Researcher: The target is a Rieske domain-containing protein from Thermodesulfobacteriota, and the binder is an antibody Fv.

Target: MPKNIKQKKQKKRKNPDLNRRRLLGGSGKGIWYLALLGIFYPLLRFVNFAIPKKPRKVRVETDIPPGGFYIGADFVVFANAKKVWAVSRTCTHLGCKLAYNETKRELICPCHHSIFSKAGKRLAGPAKLDLPRYKVNKTANKPGYVVII

Starting design: VH: EVQLQESGPSLVKPSQTLSLTCSVTGDSITKRSWSWIRKFPGNKLEYMGYILGSGQTFYHPSLKSRISITRDTSKNQYYLQLNSVTTEDTATYYCAREPLDYWGQGTSVTVSS VL: DIVLTQSPATLSVTPGDSVSLSCRASQSIANSLHWYQQKSHESPRLLIKYASTRLSGIPSRFSGSGSGTDFTLSINSVETEDFGMYFCQQVALLPSTFGGGTKLEIK

Predicted complex (target, then binder):
């Protein structure tokens, strides 16, 4: 790294670059820091708002037989003979929590009654988007799964 | 302010059809889902079914062969029809807005000869 | 159907006591449980949604907790207007079902 570190050494005593350097150093650096904050603060707020959070792992500590399901707070896990998967329980219309109808094998929003398949596919109602699907990993040598949101 | 009010007969004979009306003010029945719940003697509550703003319905499986929920959007009313009633259908019937944040006052219905 | 078992069936307390009402689900429903109060000759009133979220206008002495199969409604310092029936409802699996209720009565 190039060394404007001489600048830091000069910190020990700034008498050669008297008032002018002190004024420029203090005012110029302060103004640039404020300008950078003014430019980057909205960007950082936007990026932080838009950045997806780190993947969250949620344990499901029971096996699910083929044809079975597990109702979590934010998802439902479904199983068949070949695979296990999860869909969001958050309705894509206005965010109400979905209920599961086992007989029809559908997820149903109680608020405005959007209907989704077990695969998360939008079937009916005011929602326009499919449900997010989440990856499900079987835990090795233990009952249950890890759902990655 | 959302308000719901049930109306209908308080006495129905066995084998007849129970018909109730829910009148809704302060909200449009086409914008929400609306339900019927009943409370039996002994404080047992049963969720009977609901109607969507679109007009689609869901019924409790035990009632599916005899229940109908309909609506009249011009009157902002929805209805319960329960066919072939028996004394076991004696209950207080409530209409409510999903997710059950507003309830009517309830109407007591006795099924008796 | 998911069975909700409420206990005790009756709680007799003096105003000022703190109480806890239990609701147990026959299978996991995560946080998809609501609590209702029903006083004599009134319709049910929603107190707590999704296990722990108190509705606007409900006094802060009411709180809910639990997840999975075991849920609790707590009332800190019971007031005279709190006596009546309390019901839990699961909204995770259709058909939605209610518990048998707990009667909160004056001692």
């Amino acid at each position: 790294m190039p060394k404007n570190i001489k600048q830091k050494k000069q910190k020990k005593r700034k008498n050669p670059d008297l008032n002018r350097r002190r004024l420029l150093g203090g005012s110029g650096k302060g103004i640039w820091y404020l300008a950078l904050l003014g430019i980057f603060y909205p960007l950082l707020r936007f990026v932080n708002f838009a950045i997806p959070k780190k993947p969250r792992k949620v344990r499901v500590e029971t096996d699910i037989p083929p044809g079975g399901f597990y109702i979590g707070a934010d998802f439902v896990v479904f199983a068949n003979a070949k695979k296990v998967w999860a869909v969001s329980r958050t309705c894509t219309h206005l965010g109400c929590k979905l209920a599961y109808n086992e007989t029809k094998r559908e997820l149903i929003c109680p608020c405005h009654h959007s209907i989704f398949s077990k695969a998360g596919k939008r079937l009916a109602g005011p929602a326009k988007l499919d449900l997010p699907r989440y990856k499900v990993n079987k835990t090795a040598n233990k009952p249950g799964y890890v759902v990655i949101i | 302010e959302v308000q719901l009010q049930e109306s209908g007969p308080s006495l129905v004979k066995p084998s007849q059809t129970l018909s109730l009306t829910c009148s809704v003010t302060g909200d449009s029945i086409t914008k929400r889902s609306w339900s019927w719940i009943r409370k039996f003697p002994g404080n047992k509550l049963e969720y009977m079914g609901y109607i969507l703003g679109s007009g689609q319905t869901f019924y409790h499986p035990s009632l599916k062969s005899r229940i109908s929920i309909t609506r009249d959007t011009s009157k902002n009313q929805y209805y319960l029809q329960l066919n072939s009633v028996t004394t076991e259908d004696t209950a207080t019937y409530y209409c409510a807005r999903e997710p059950l944040d507003y309830w009517g006052q309830g109407t007591s219905v006795t099924v008796s000869s | 159907d998911i069975v909700l078992t409420q206990s005790p069936a009756t709680l007799s307390v003096t105003p000022g006591d703190s109480v806890s009402l239990s609701c147990r689900a026959s299978q996991s429903i995560a946080n998809s449980l609501h609590w209702y109060q029903q006083k004599s000759h009134e319709s049910p009133r929603l107190l707590i949604k999704y296990a722990s979220t108190r509705l606007s206008g409900i006094p802060s002495r009411f709180s809910g907790s639990g997840s999975g199969t075991d849920f609790t409604l707590s009332i800190n310092s019971v007031e005279t207007e709190d006596f009546g029936m309390y019901f839990c409802q699961q909204v995770a699996l259709l058909p939605s079902t209610f518990g048998g209720g707990t009667k909160l009565e004056i001692k």

Where is the site?

Modeller: It spans target strands bearing Phe69 to Ile71, Ala99 to Asn101, Ile108, Cys109 and His113, with loop residues including Arg89 and Pro110 to His112. Numbering is sequential along each chain. Binder residues carry VH or VL, and unlabelled residues are the target's. All structures and outcomes here are computed predictions, untested by experiment.

Researcher: Does VH L52Y strengthen or weaken the complex?

Modeller: It is predicted to strengthen it. In CDR-H2, the leucine rests against target His113, while tyrosine reaches both His112 and His113. A broad aromatic ring probably suits these neighbouring histidines better. Although VL Leu93 loses contact with Ile71, this design becomes the parent, the one that further substitutions build on.

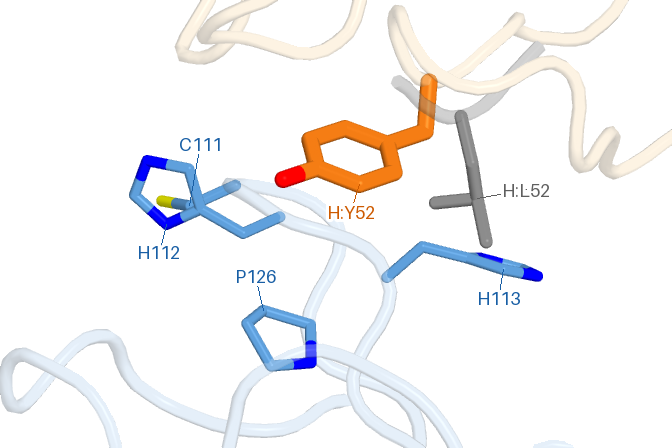
VH L52Y, with the old side chain gray, the new one orange, and target Cys111, His112, His113 and Pro126 blue. Throughout, dashed lines are the polar contacts of just the one model drawn; the description keeps to bonds found in a majority of the models.

Researcher: So if I introduce VH S33Y, does binding go down?

Modeller: No, predicted binding holds steady. This CDR-H1 serine hydrogen-bonds to the backbone of Pro110 and Cys111. Tyrosine bonds instead to the backbone of Cys109 and His113, and lies against Pro110, Cys111 and His113. Elsewhere, VL Gln27 gains Phe69, while VL Tyr50 loses Lys97 and VL Leu94 loses Ala99. The changes may cancel, and the parent stays.

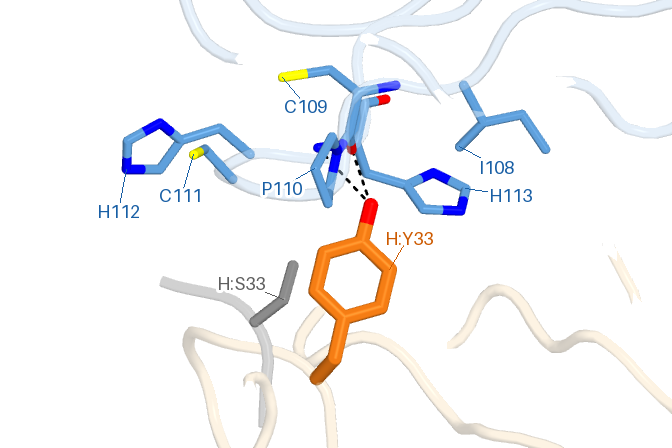
VH S33Y beside target Ile108 through His113.

Researcher: Say whether VH T57S with VL I29V and VL A92Y raises binding.

Modeller: It doesn't; it sharply lowers predicted binding, so none is kept. In the parent, VH Thr57 in CDR-H2 grazes His113, and VL Ile29 in CDR-L1 grazes Ile71 and Arg89. VL Ala92 in CDR-L3 sits against Ile71 and shares a backbone hydrogen bond with Tyr100. The variant cannot be placed reliably on the target. Tyrosine might crowd the alanine's space, but no single substitution can be blamed.

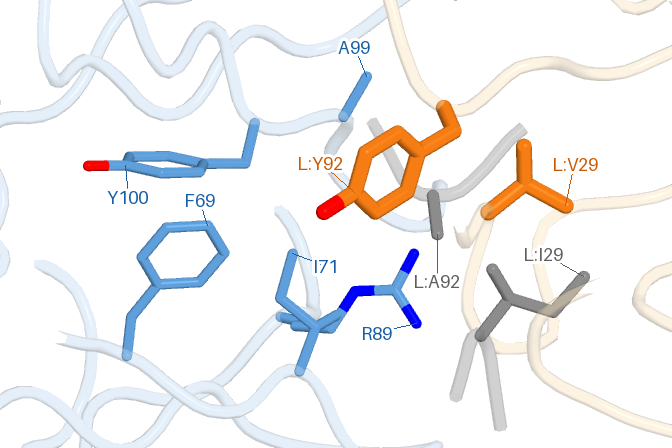
VL A92Y and VL I29V with target Phe69, Ile71, Arg89, Ala99 and Tyr100.

Researcher: Is binding lower or higher after VL L93V?

Modeller: Higher, in the prediction. This CDR-L3 leucine touches Phe69 and Tyr100, whereas valine touches Phe69 and Ile71. The shorter side chain, branched close to the backbone, may fit that hydrophobic strand surface more neatly. This design is the new parent.

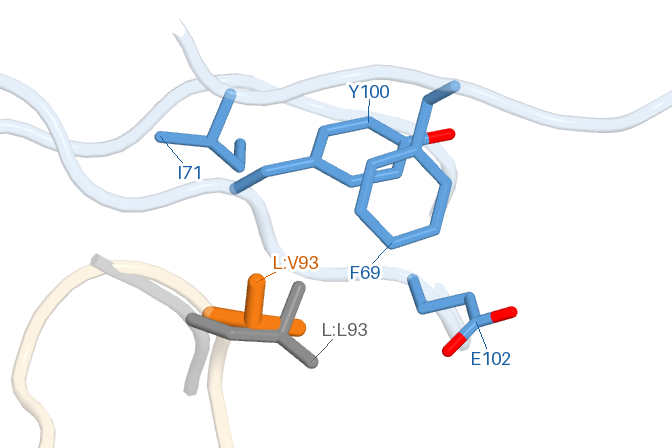
VL L93V among target Phe69, Ile71, Tyr100 and Glu102.

Researcher: Predict the direction in which VH I29N, VH Q56N and VL A92F together shift affinity.

Modeller: Downward; affinity is expected to drop greatly. In the parent, VH Ile29 in CDR-H1 makes no lasting target contact, VH Gln56 in CDR-H2 leans on His113, and VL Ala92 meets Ile71 and Tyr100. No dependable bound arrangement emerges for the variant. An aromatic ring at VL 92 is again a suspect, though it is not isolated. The parent is unchanged.

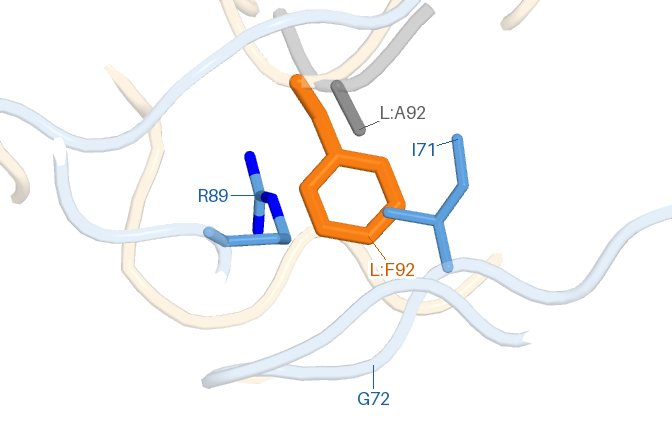
VL A92F near target Ile71, Gly72 and Arg89.

Researcher: Can VL A92D be regarded as beneficial for engaging the target?

Modeller: No, it is predicted to be severely detrimental and is dropped. The binder adopts a different pose, in which aspartate merely brushes Ala81 and Lys82, replacing alanine's contacts with Ile71 and Tyr100. A charge beside hydrophobic Ile71 is plausibly costly, though the position may simply tolerate little besides alanine.

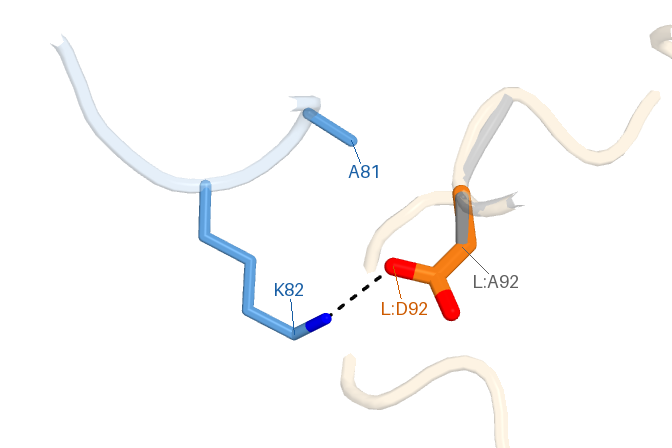
VL A92D with target Ala81 and Lys82, the old binder superimposed on the new pose.

Researcher: Does VL A92P strengthen or weaken the complex?

Modeller: It greatly weakens the modelled complex. Proline keeps both the Ile71 contact and the backbone bond to Tyr100, so the contacts don't explain the loss. Its ring might strain a loop that needs a small, conformationally undemanding residue here. Alanine stays.

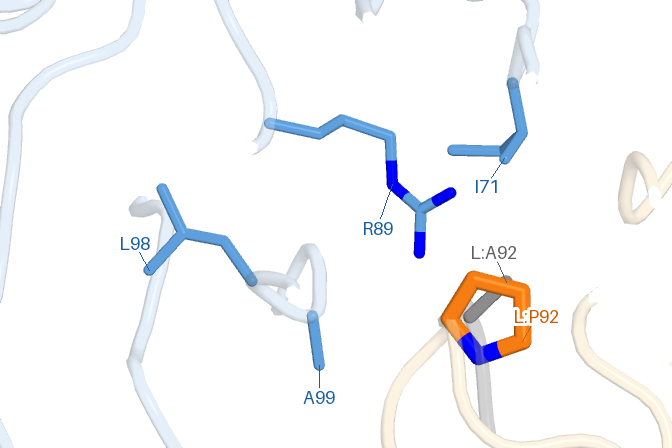
VL A92P with target Ile71, Arg89, Leu98 and Ala99.

Researcher: If I introduce VH S33Y now that the parent has VL Val93, does binding go down?

Modeller: No, computed binding stays about level. Serine's bond to the Pro110 backbone gives way to tyrosine's bonds to the Cys109 and His113 backbone, with packing against Pro110 and His113. Meanwhile VL Ala30 loses Gly72 and Ala73, and VL Leu94 loses Ala99. Those losses may offset the gain, and the parent stands.

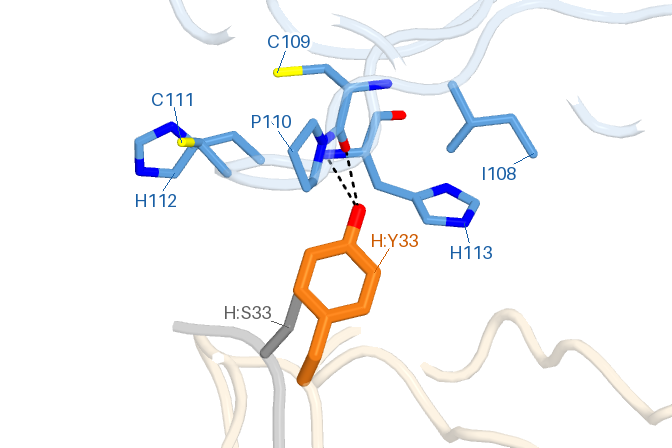
VH S33Y against the target segment from Ile108 to His113.

Researcher: Say whether VL L94Y raises binding.

Modeller: It doesn't; predicted binding is flat. At this CDR-L3 position, both residues contact Ala99, Asn101 and Ile108 and form a backbone hydrogen bond with Tyr100. VL Ala30 loses Ala73. Tyrosine's ring seems to supply the same nonpolar packing as leucine, which is retained.

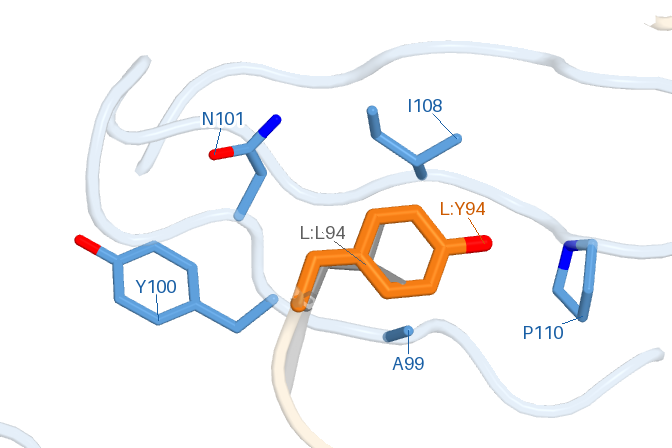
VL L94Y with target Ala99, Tyr100, Asn101, Ile108 and Pro110.

Researcher: Is binding lower or higher after VH I29D, VH S33Y and VH Q56H together?

Modeller: Higher, as modelled, and all three enter the parent. VH Asp29, like the isoleucine, has no stable target contact. VH Tyr33 trades serine's Pro110 backbone bond for bonds to the Cys109 and His113 backbone, and covers Pro110, Cys111 and His113. VH His56 touches His113, as glutamine does. VH Lys31 gains His112, while VL Ala30 loses Ala73 and VL Leu94 loses Ala99 and Ile108. Since VH S33Y alone is neutral, the gain presumably needs one or both of the other substitutions, but their shares cannot be separated.

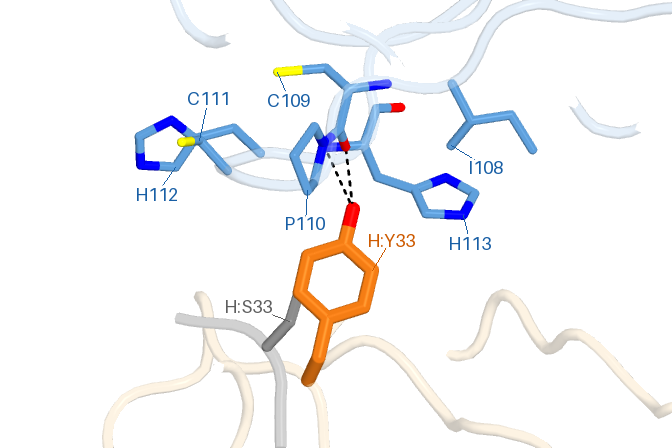
VH S33Y in the combined design, with target Ile108 through His113.

Researcher: Which way does VL L94N shift affinity?

Modeller: Downward; predicted affinity falls steeply. The parent's leucine touches Asn101 and bonds to the Tyr100 backbone, but with asparagine no trustworthy pose is found. Given that tyrosine is tolerated, the position probably needs a sizeable nonpolar surface, which small, polar asparagine lacks. Leucine stays.

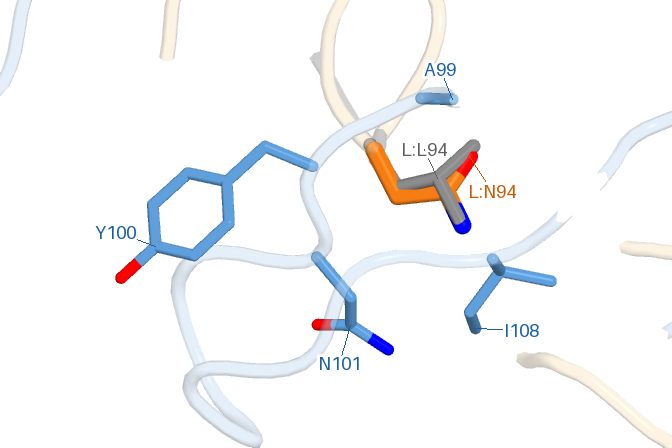
VL L94N overlaid on the parent's pose, with target Ala99, Tyr100, Asn101 and Ile108.

Researcher: Can the reversal VH Y52L be regarded as beneficial?

Modeller: No, the prediction is that it is detrimental. Leucine keeps His113 but gives up His112. This mirrors the forward substitution and supports the idea that spanning both histidines matters. The parent keeps tyrosine.

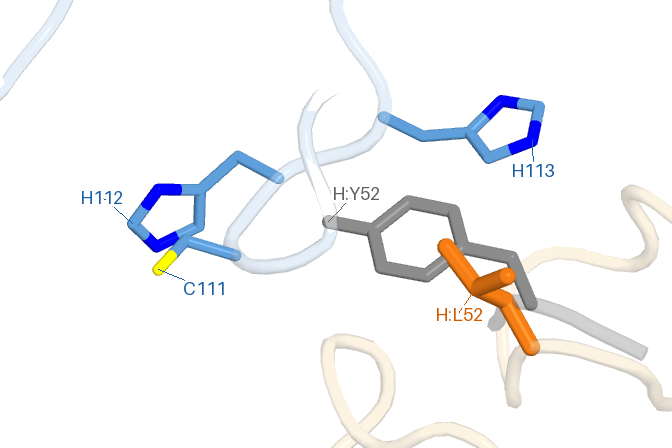
VH Y52L beside target Cys111, His112 and His113.

Researcher: Does VH Y50F strengthen or weaken the complex?

Modeller: It is expected to do neither. This CDR-H2 tyrosine both presses against His113 and hydrogen-bonds to it. Phenylalanine keeps only the packing, while VH Tyr33 gains a hydrogen bond to His113 that may compensate. The hydroxyl looks dispensable, but the parent stays as it is.

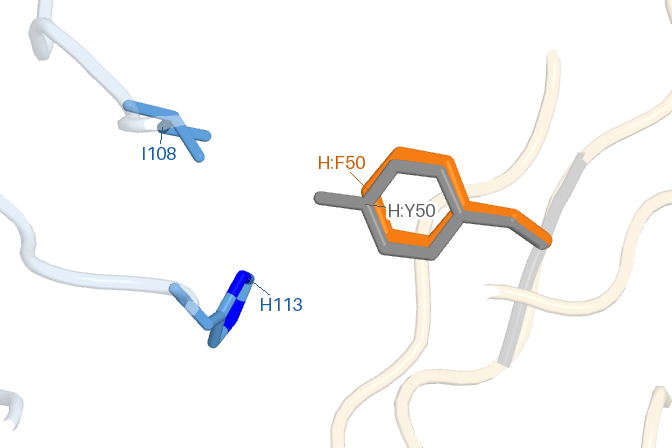
VH Y50F with target Ile108 and His113.

Researcher: So if I introduce VL S32T, does binding go down?

Modeller: Yes, predicted binding drops. Serine and threonine both hydrogen-bond to Arg89 from CDR-L1, so the contacts leave this unexplained. The added methyl group may fit awkwardly. Serine is kept.

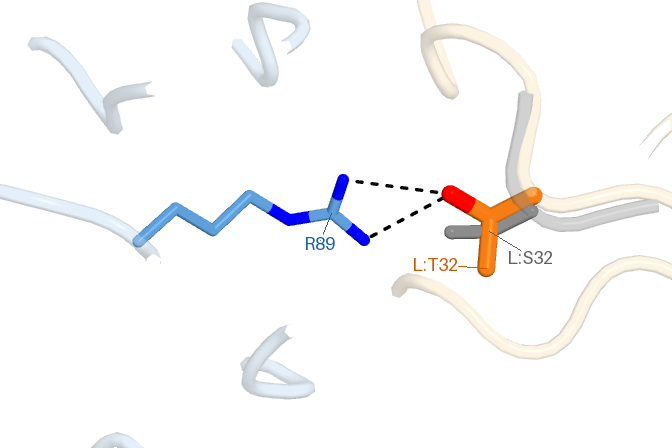
VL S32T beside target Arg89.

Researcher: Which design is best overall?

Modeller: The one carrying VH I29D, S33Y, L52Y and Q56H with VL L93V. It is predicted to bind far better than the start, with a confidently modelled interface.

Final design: VH: EVQLQESGPSLVKPSQTLSLTCSVTGDSDTKRYWSWIRKFPGNKLEYMGYIYGSGHTFYHPSLKSRISITRDTSKNQYYLQLNSVTTEDTATYYCAREPLDYWGQGTSVTVSS VL: DIVLTQSPATLSVTPGDSVSLSCRASQSIANSLHWYQQKSHESPRLLIKYASTRLSGIPSRFSGSGSGTDFTLSINSVETEDFGMYFCQQVAVLPSTFGGGTKLEIK

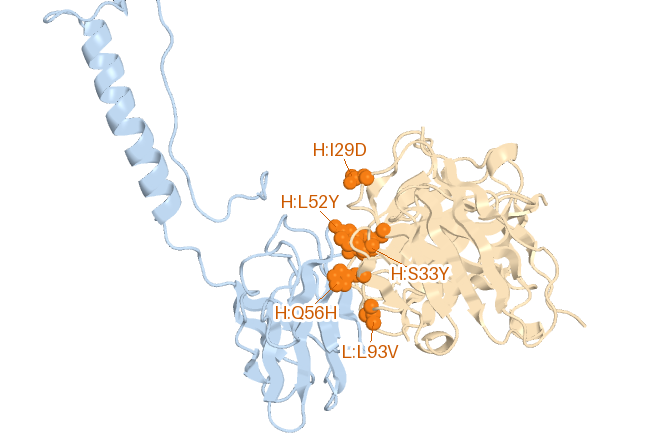
The whole final complex, with the target pale blue, the binder pale orange and side chains that differ from the start as orange spheres.

Researcher: What does this target want from a binder?

Modeller: Around target His112 and His113, the predictions favor aromatic packing, most clearly a tyrosine at VH 52 that reaches both. VH 50 accepts tyrosine or phenylalanine. VH Tyr33 and VH His56 also meet His113, but they are favored only as a set with VH Asp29.

On the VL side, they favor backbone hydrogen bonds to target Tyr100 from VL 92 and VL 94, with alanine at the first and a large, mostly nonpolar residue such as leucine or tyrosine at the second. Compact valine at VL 93 suits Phe69 and Ile71, and serine at VL 32 suits Arg89.

They argue against aspartate or proline at VL 92, and probably aromatic rings there too, as well as asparagine at VL 94, threonine at VL 32 and leucine at VH 52.